User: The target is a DUF2508 family protein from Planococcaceae.

Target sequence: MLFSKRGKLKKEFDEQLINQFIEIKQSLQKAQRLEELSDDYDLFVITERKVIESKYLFLLKEARNRKVKIR

Starting minibinder: LKEGFMQLLRNAIADIEAYKSPAEELGIAGSARRAQDLVSFLKRNLSKLEAAKSLAEVERVAEQFIRDVDEGEKRVEAAIKNNDHN

Folding the sequences together gives this model.
């Protein structure tokens, strides 16, 4: 059962972007703190931060291109 | 290292694919293309980890992944500075 809900889908998509941006910023801060606390063998901790950063930068670029305000 | 890194990649891939679906449905082609590029990048690294036979190979994949993300960060930062400084 498919009917066109394009306007509703776009609104939900914009809201999803905002929510994901908030969540990923929290995840990034947490990963950065873990990296600061980790003295032994940082490669996995650094890698975790980089995975999170790649998603954060993607979402930031999407917000700019789609002109979604996240402030 | 290997199992944790693979799990991080799988989770990220799933998140980006979930974003890509509505972007395609709404016809936001730039968004779908950028999402596919990130998914492809993450999947390539996942495949390299699946093929890795030693800790040294896993470390090499992780180190190259970090460098690739750093390059992407520099490109995004440059774009922001050129267009909008807020």
């Amino acid at each position: 059962m498919l009917f066109s809900k394009r306007g509703k889908l776009k609104k939900e998509f914009d809201e999803q972007l905002i929510n994901q941006f908030i969540e990923i910023k929290q995840s990034l801060q947490k990963a950065q703190r873990l990296e600061e606390l980790s003295d032994d063998y940082d490669l996995f901790v650094i890698t975790e931060r980089k995975v999170i950063e790649s998603k954060y930068l993607f979402l930031l670029k999407e917000a700019r291109n789609r002109k979604v305000k996240i402030r | 290292l290997k199992e944790g890194f693979m799990q991080l990649l799988r989770n990220a891939i799933a998140d980006i694919e979930a974003y890509k679906s509505p972007a395609e449905e709404l016809g936001i082609a730039g968004s779908a293309r950028r999402a596919q590029d990130l998914v492809s990048f993450l999947k390539r690294n996942l495949s390299k980890l699946e093929a890795a036979k030693s800790l040294a190979e896993v470390e090499r994949v992780a180190e190259q992944f970090i460098r690739d993300v750093d390059e992407g960060e520099k490109r995004v930062e440059a774009a922001i500075k050129n267009n909008d400084h807020n």

Reply: All structures and outcomes here are computed predictions, untested by experiment.

User: Is the binder swap Ile66Met a help, a hindrance, or neither for binding?

Reply: Neither, by prediction, so the starting design remains the parent. On binder helix 3, Ile66 rests against target Ile46 and Lys50. The longer methionine also reaches target Leu43, to no clear benefit.

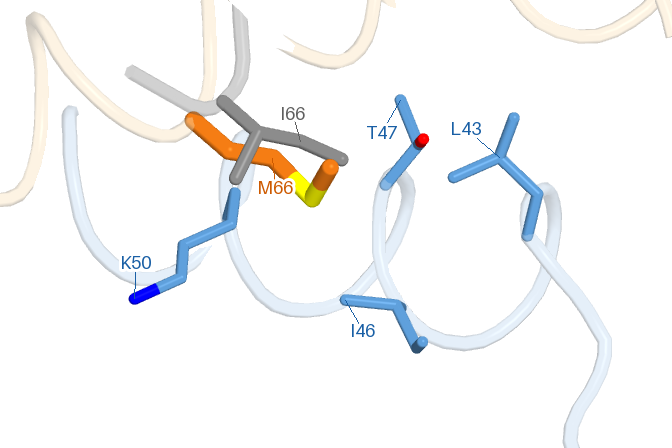
Ile66Met, with the old side chain gray, the new one orange, and target Leu43, Ile46, Thr47 and Lys50 blue. Dashes in these pictures mark polar contacts in a single prediction; only those that persist from model to model count as bonds in the text.

User: Asp70Asn would impair recognition of the target. True?

Reply: Not true; predicted recognition stays steady, and the parent stands. Asp70 on helix 3 forms a salt bridge with target Lys50. Neutral asparagine makes a hydrogen bond instead, suggesting that the charge is dispensable.

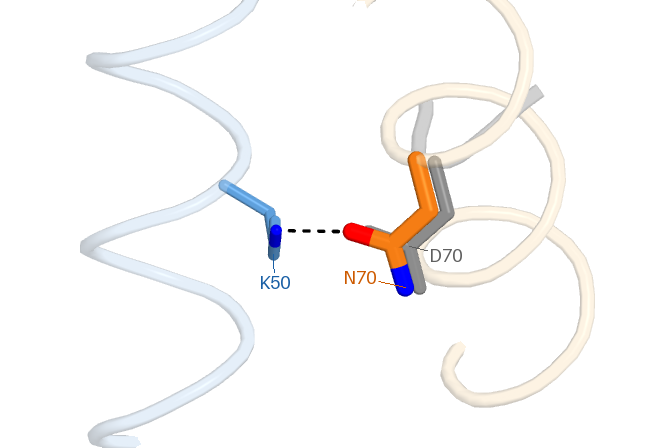
Asp70Asn beside target Lys50.

User: Would an Asn83Ser design lose grip on the target?

Reply: No, its modelled grip is about the same, and the swap is not kept. Asn83 on helix 3 only grazes target Arg64. Serine forms a hydrogen bond with it, which may gain little over bonding to water.

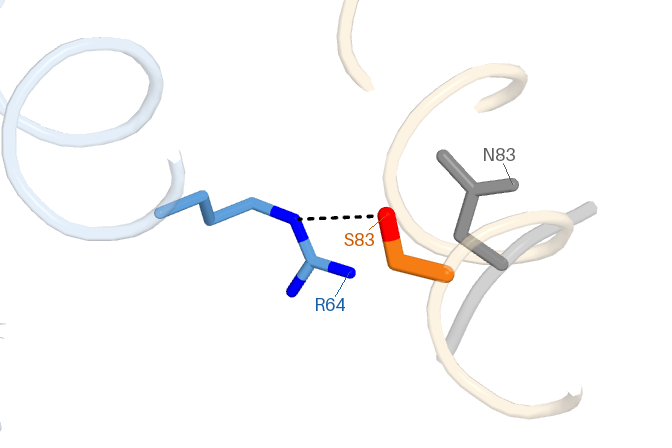
Asn83Ser beside target Arg64.

User: What is your verdict on Pro22Ala/Arg34Ile/Asn83His?

Reply: Neither help nor hindrance in the prediction, so the parent stays. On helix 2, Ile34 gives up arginine's salt bridge to target Glu62 but adds nonpolar contact with target Phe58. Binder Ala22 still meets target Phe13, and binder His83 hardly reaches target Arg64. Other contacts shift too, and the gains and losses may cancel.

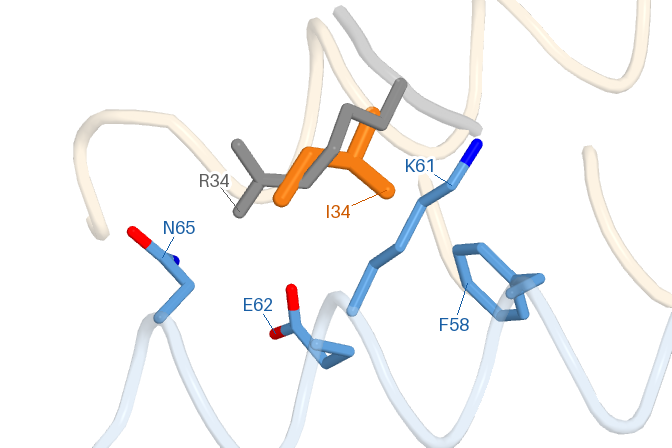
Arg34Ile with target Phe58, Lys61, Glu62 and Asn65.

User: Ala35Ser/Ala62Arg/Glu73Ser would impair recognition. True?

Reply: True, predicted recognition is severely impaired, and the design is dropped. In the parent, Ala35, Ala62 and Glu73 touch target Phe58, Leu43 and Leu57, respectively. The new design cannot be placed reliably, so there are no contacts to compare. Polar groups replacing alanines beside hydrophobic residues could be costly, but no single swap can be blamed.

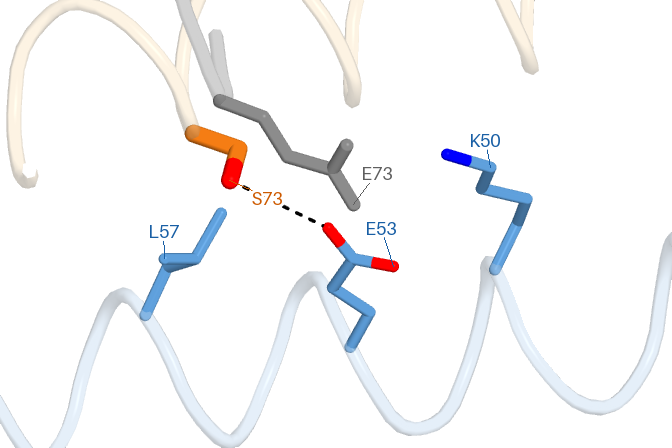
Glu73Ser with target Lys50, Glu53 and Leu57.

User: Would Ile28Leu loosen the binder's grip?

Reply: No, its predicted grip tightens, and this becomes the parent. Ile28, in the loop between helices 1 and 2, lies against target Phe13. Leucine keeps that contact and adds target Arg66, although binder Glu25 leaves target Leu9. Branching farther from the backbone may let the same hydrophobic bulk fit better.

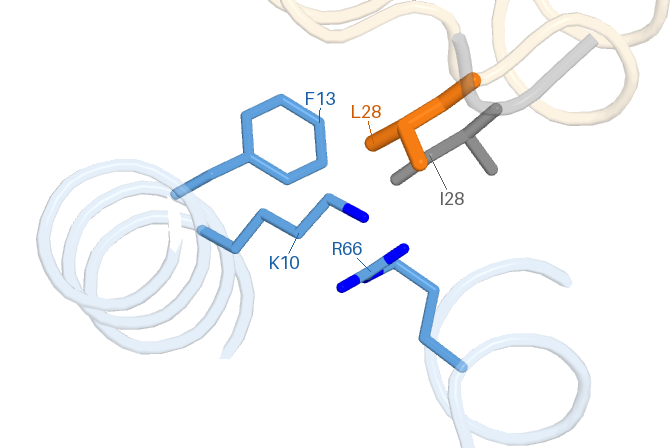
Ile28Leu with target Lys10, Phe13 and Arg66.

User: Is Ala35Ile a help, a hindrance, or neither?

Reply: A predicted hindrance, so alanine stays. Both side chains touch target Phe58 from helix 2. With isoleucine, binder Tyr19 loses its hydrogen bond to target Glu62 and picks up target Gln16, Leu17 and Leu59. The added bulk seems to displace a useful neighbor.

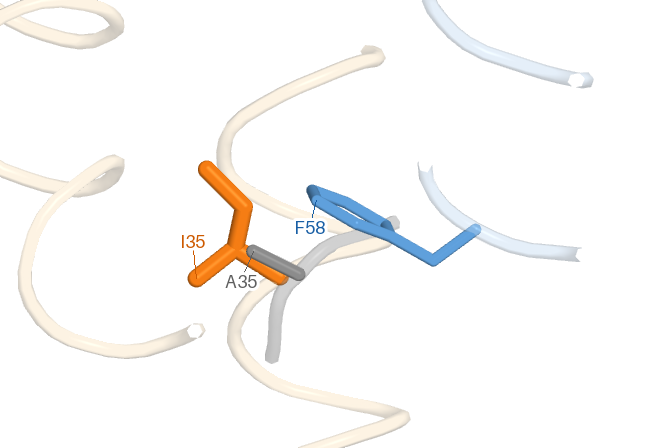
Ala35Ile beside target Phe58.

User: Pro22Lys would impair recognition. True?

Reply: Not true; computed recognition holds steady, and the parent is unchanged. Lysine on helix 1 leans on target Phe13, as proline and alanine do, so this position appears tolerant.

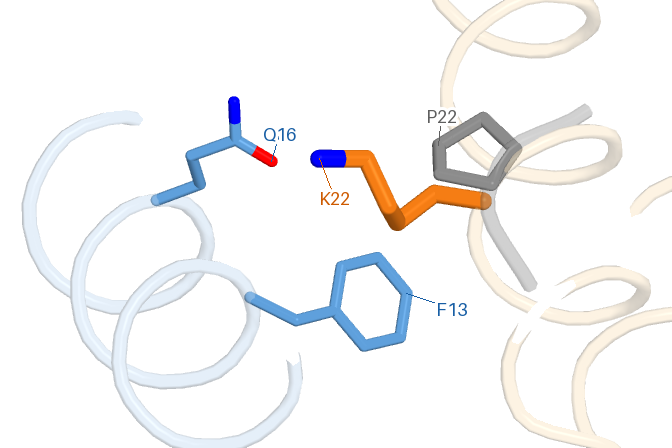
Pro22Lys with target Phe13 and Gln16.

User: If Ile80Gln were made, would it lose grip?

Reply: Yes, its grip is expected to loosen, so isoleucine stays. Ile80 on helix 3 lies against target Arg64, whereas glutamine hydrogen-bonds to it. Arginine has a hydrocarbon stretch as well as a charged tip, and nonpolar packing here may be worth more than the new bond.

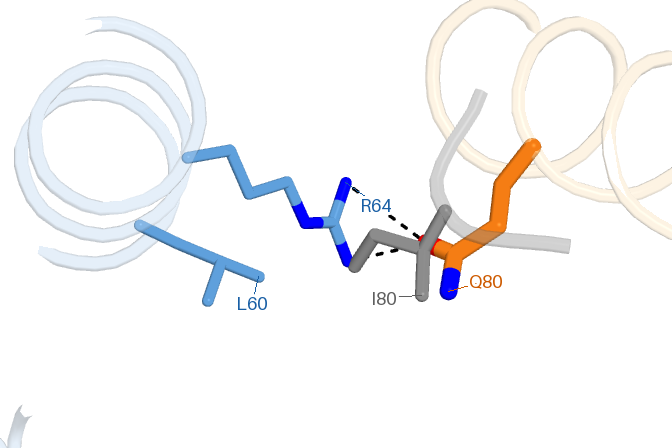
Ile80Gln with target Leu60 and Arg64.

User: Does Gly4Leu/Gly27Tyr/Ser31Lys help, hinder, or do neither?

Reply: It greatly hinders predicted binding and is discarded. Ser31 on helix 2 hydrogen-bonds to target Glu62; lysine loses that bond and brings positive charge near target Arg66. Binder Leu4 makes fuller contact with target Phe44, while Tyr27 in the binder loop finds no lasting partner, and binder Leu26 loses its backbone bond to target Arg6. Repulsion or the loss of a flexible loop glycine could contribute, but neither is isolated.

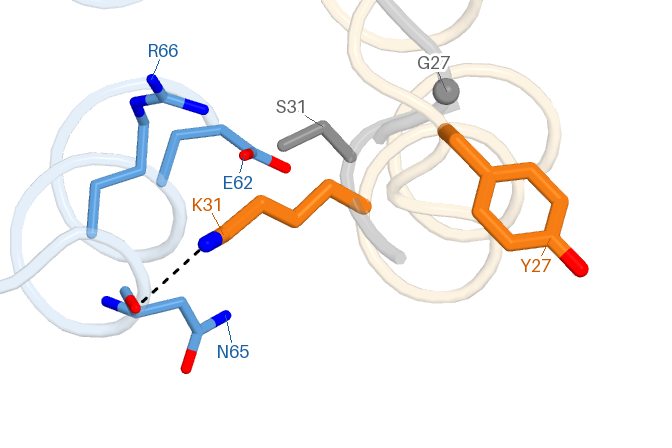
Ser31Lys and Gly27Tyr with target Glu62, Asn65 and Arg66.

User: Leu42Val would impair recognition. True?

Reply: True, modelled recognition suffers, and leucine stays. Leu42 on helix 2 only brushes target Ser54, and valine makes no consistent target contact, so the contacts explain little. Valine is shorter and less suited to helices, and might support the binder's fold less well.

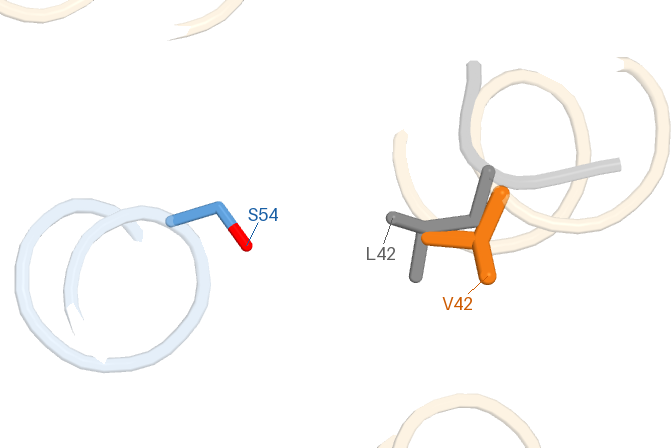
Leu42Val with target Ser54.

User: Would Ser47Ala/Ile66Met/Glu73Lys lose grip?

Reply: No, its computed grip tightens, and all three swaps enter the parent. On helix 3, Glu73 sits near the like charge of target Glu53; lysine forms a salt bridge there and still touches target Leu57. Binder Met66 again adds target Leu43, while binder position 47 has no regular target partner before or after. Since Ile66Met alone is neutral in the starting design, charge reversal is a plausible explanation, but it is not tested separately.

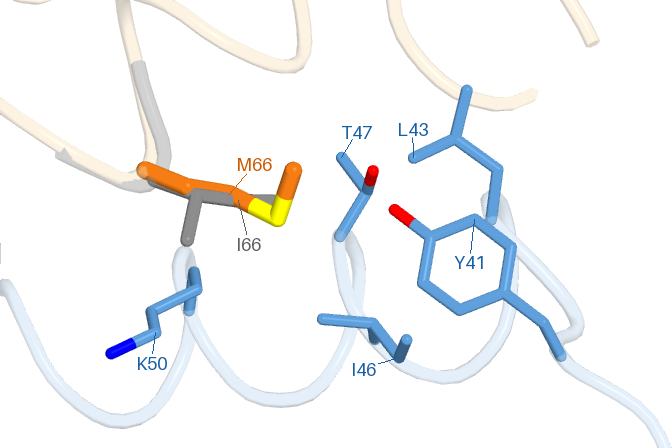
Ile66Met with target Tyr41, Leu43, Ile46, Thr47 and Lys50.

User: Your verdict on Lys73Trp: help, hindrance, or neither?

Reply: A large hindrance in the prediction, so lysine stays. Tryptophan hydrogen-bonds to target Glu53 and touches target Tyr56 and Leu57, but the salt bridge is gone. Binder Leu28 and Val69 also lose target Arg66 and Ser54, respectively. A flexible positive side chain apparently suits this spot better than a bulky ring.

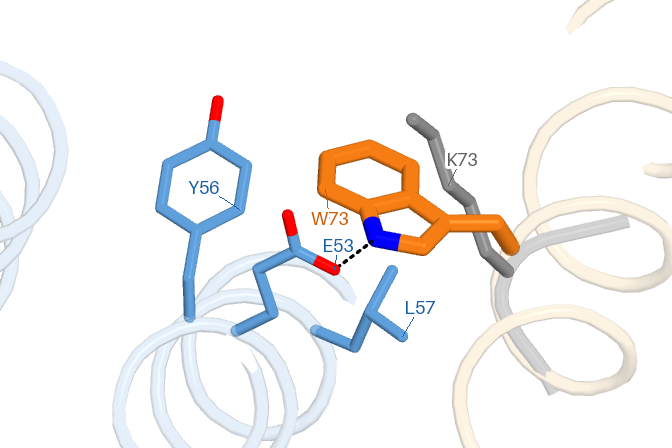
Lys73Trp with target Glu53, Tyr56 and Leu57.

User: Asp15Gln would impair recognition. True?

Reply: Not true; recognition is predicted to hold, and the parent keeps aspartate. On helix 1, Asp15 lies against target Lys55 and forms a salt bridge with it. Glutamine offers a hydrogen bond, which seems an adequate substitute.

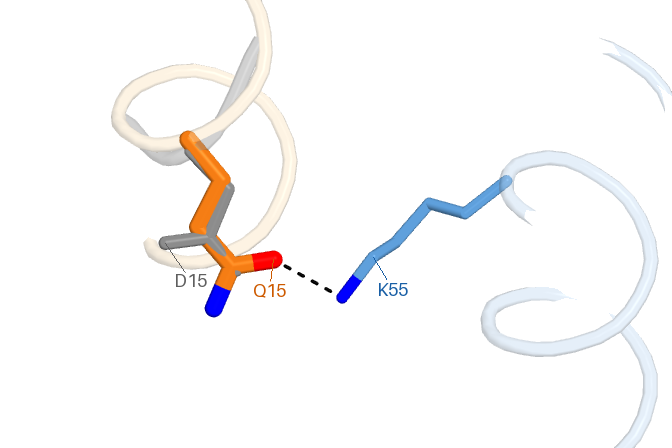
Asp15Gln beside target Lys55.

User: Would a Val69Tyr design lose grip?

Reply: Yes, its modelled grip loosens sharply, so valine stays. Val69 on helix 3 nestles against target Lys50, Glu53 and Ser54. Tyrosine keeps all three and adds a hydrogen bond to that glutamate, but binder Leu1, Leu8 and Leu28 each lose a contact, and binder Lys73 nears the positive target Arg49. The large ring probably disturbs how the binder sits.

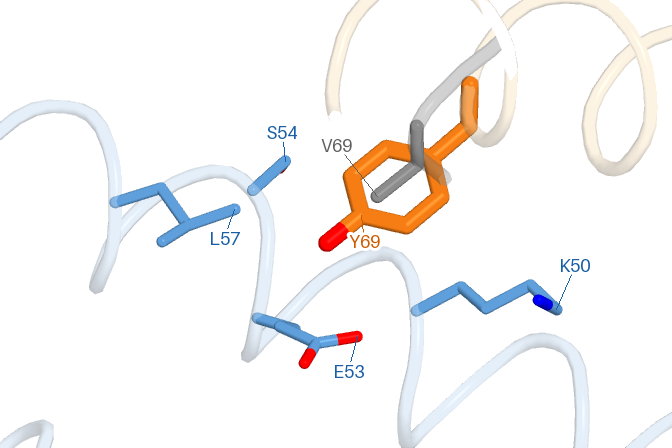
Val69Tyr with target Lys50, Glu53, Ser54 and Leu57.

User: Is Ala62Leu a help, a hindrance, or neither?

Reply: A predicted help, and it joins the parent. Both residues touch target Leu43 from helix 3, but the surroundings rearrange. Binder Phe5 takes over target Leu43 and Phe44 from binder Leu1, and binder Leu8 trades target Val51 for Thr47. The larger side chain may make this hydrophobic cluster fit more snugly.

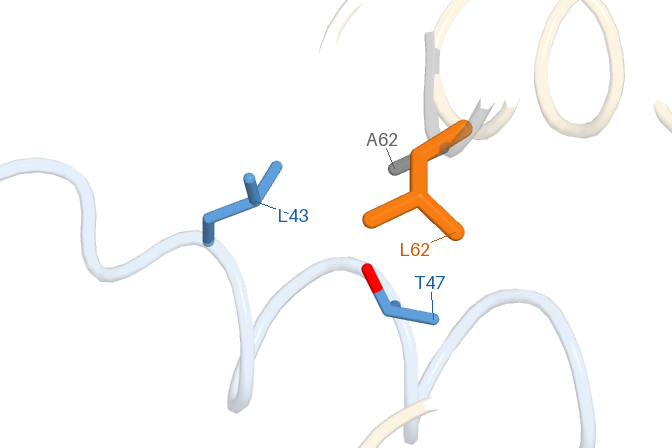
Ala62Leu with target Leu43 and Thr47.

User: Leu26Phe would impair recognition. True?

Reply: True, predicted recognition weakens, so leucine stays. Either residue on helix 1 touches target Leu9, Lys10 and Phe13. Elsewhere, binder Tyr19 gains a hydrogen bond to target Arg66, and the backbone of binder Ala79 loses one to target Arg64. These contacts give no clear reason for the decline.

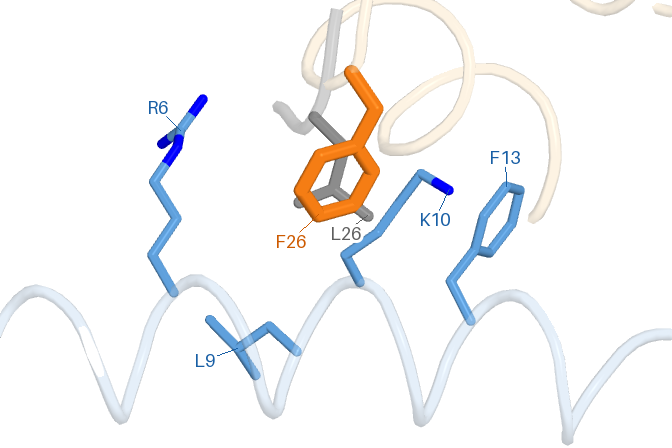
Leu26Phe with target Arg6, Leu9, Lys10 and Phe13.

User: If Phe5Val/Glu25Asp/Ala35Ile were made, would it lose grip?

Reply: Yes, its expected grip is far looser, and the parent stands. On helix 1, Val5 keeps target Phe44 and Thr47 but loses Leu43, while Asp25 gains a backbone hydrogen bond to target Arg6. Binder Ile35 still meets target Phe58, and binder Tyr19 again loses target Glu62. Ala35Ile is unfavorable alone and probably contributes, but each swap's share is unknown.

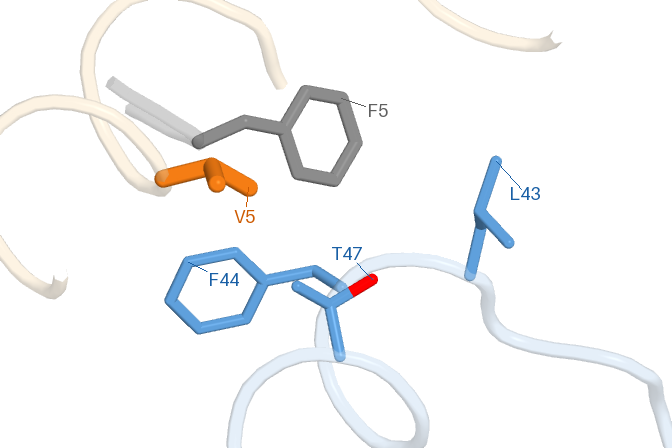
Phe5Val with target Leu43, Phe44 and Thr47.

User: Which design is best overall?

Reply: The one carrying Ile28Leu/Ser47Ala/Ala62Leu/Ile66Met/Glu73Lys. It is predicted to bind far better than the start, with a confidently modelled interface.

Its sequence: LKEGFMQLLRNAIADIEAYKSPAEELGLAGSARRAQDLVSFLKRNLAKLEAAKSLAEVERVLEQFMRDVDEGKKRVEAAIKNNDHN

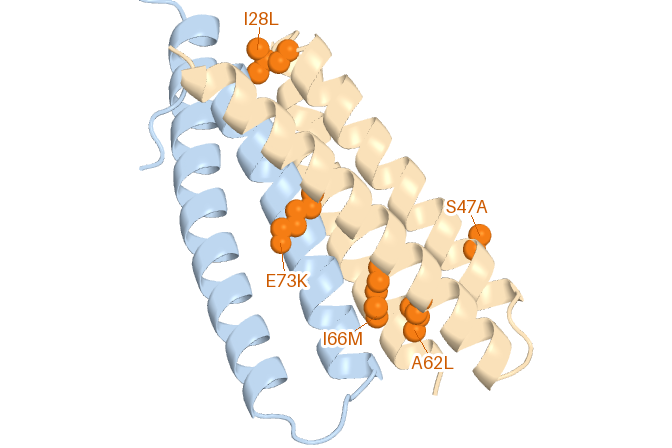
The final complex, with the target pale blue, the binder pale orange, and side chains that differ from the start as orange spheres.

User: What does this target want from a binder?

Reply: The predictions favor hydrophobic side chains sized to fit three patches. Binder Phe5, Leu8 and Leu62 cover target Leu43, Phe44 and Thr47, with leucine preferred to alanine at 62. Binder Tyr19, Leu26 and Leu28 surround target Phe13, with leucine beating phenylalanine at 26 and isoleucine at 28. Binder Ile16, Leu38 and a small Ala35 meet target Phe58. Along binder helix 3, they favor compact Val69 against target Lys50 and Ser54, and nonpolar Ile80 against target Arg64.

Among polar contacts, the favored design keeps hydrogen bonds from binder Tyr19 and Ser31 to target Glu62, and pairs binder Lys73 with target Glu53. At binder positions 15 and 70, a neutral hydrogen-bonding residue does about as well as aspartate.

The predictions argue against extra bulk at binder position 35, large rings at 69 and 73, and shortening binder Leu42 to valine, even though it scarcely meets the target. They also caution against trusting a new hydrogen bond: at binder positions 69, 73 and 80, designs that gain one while giving up packing or a salt bridge fare worse.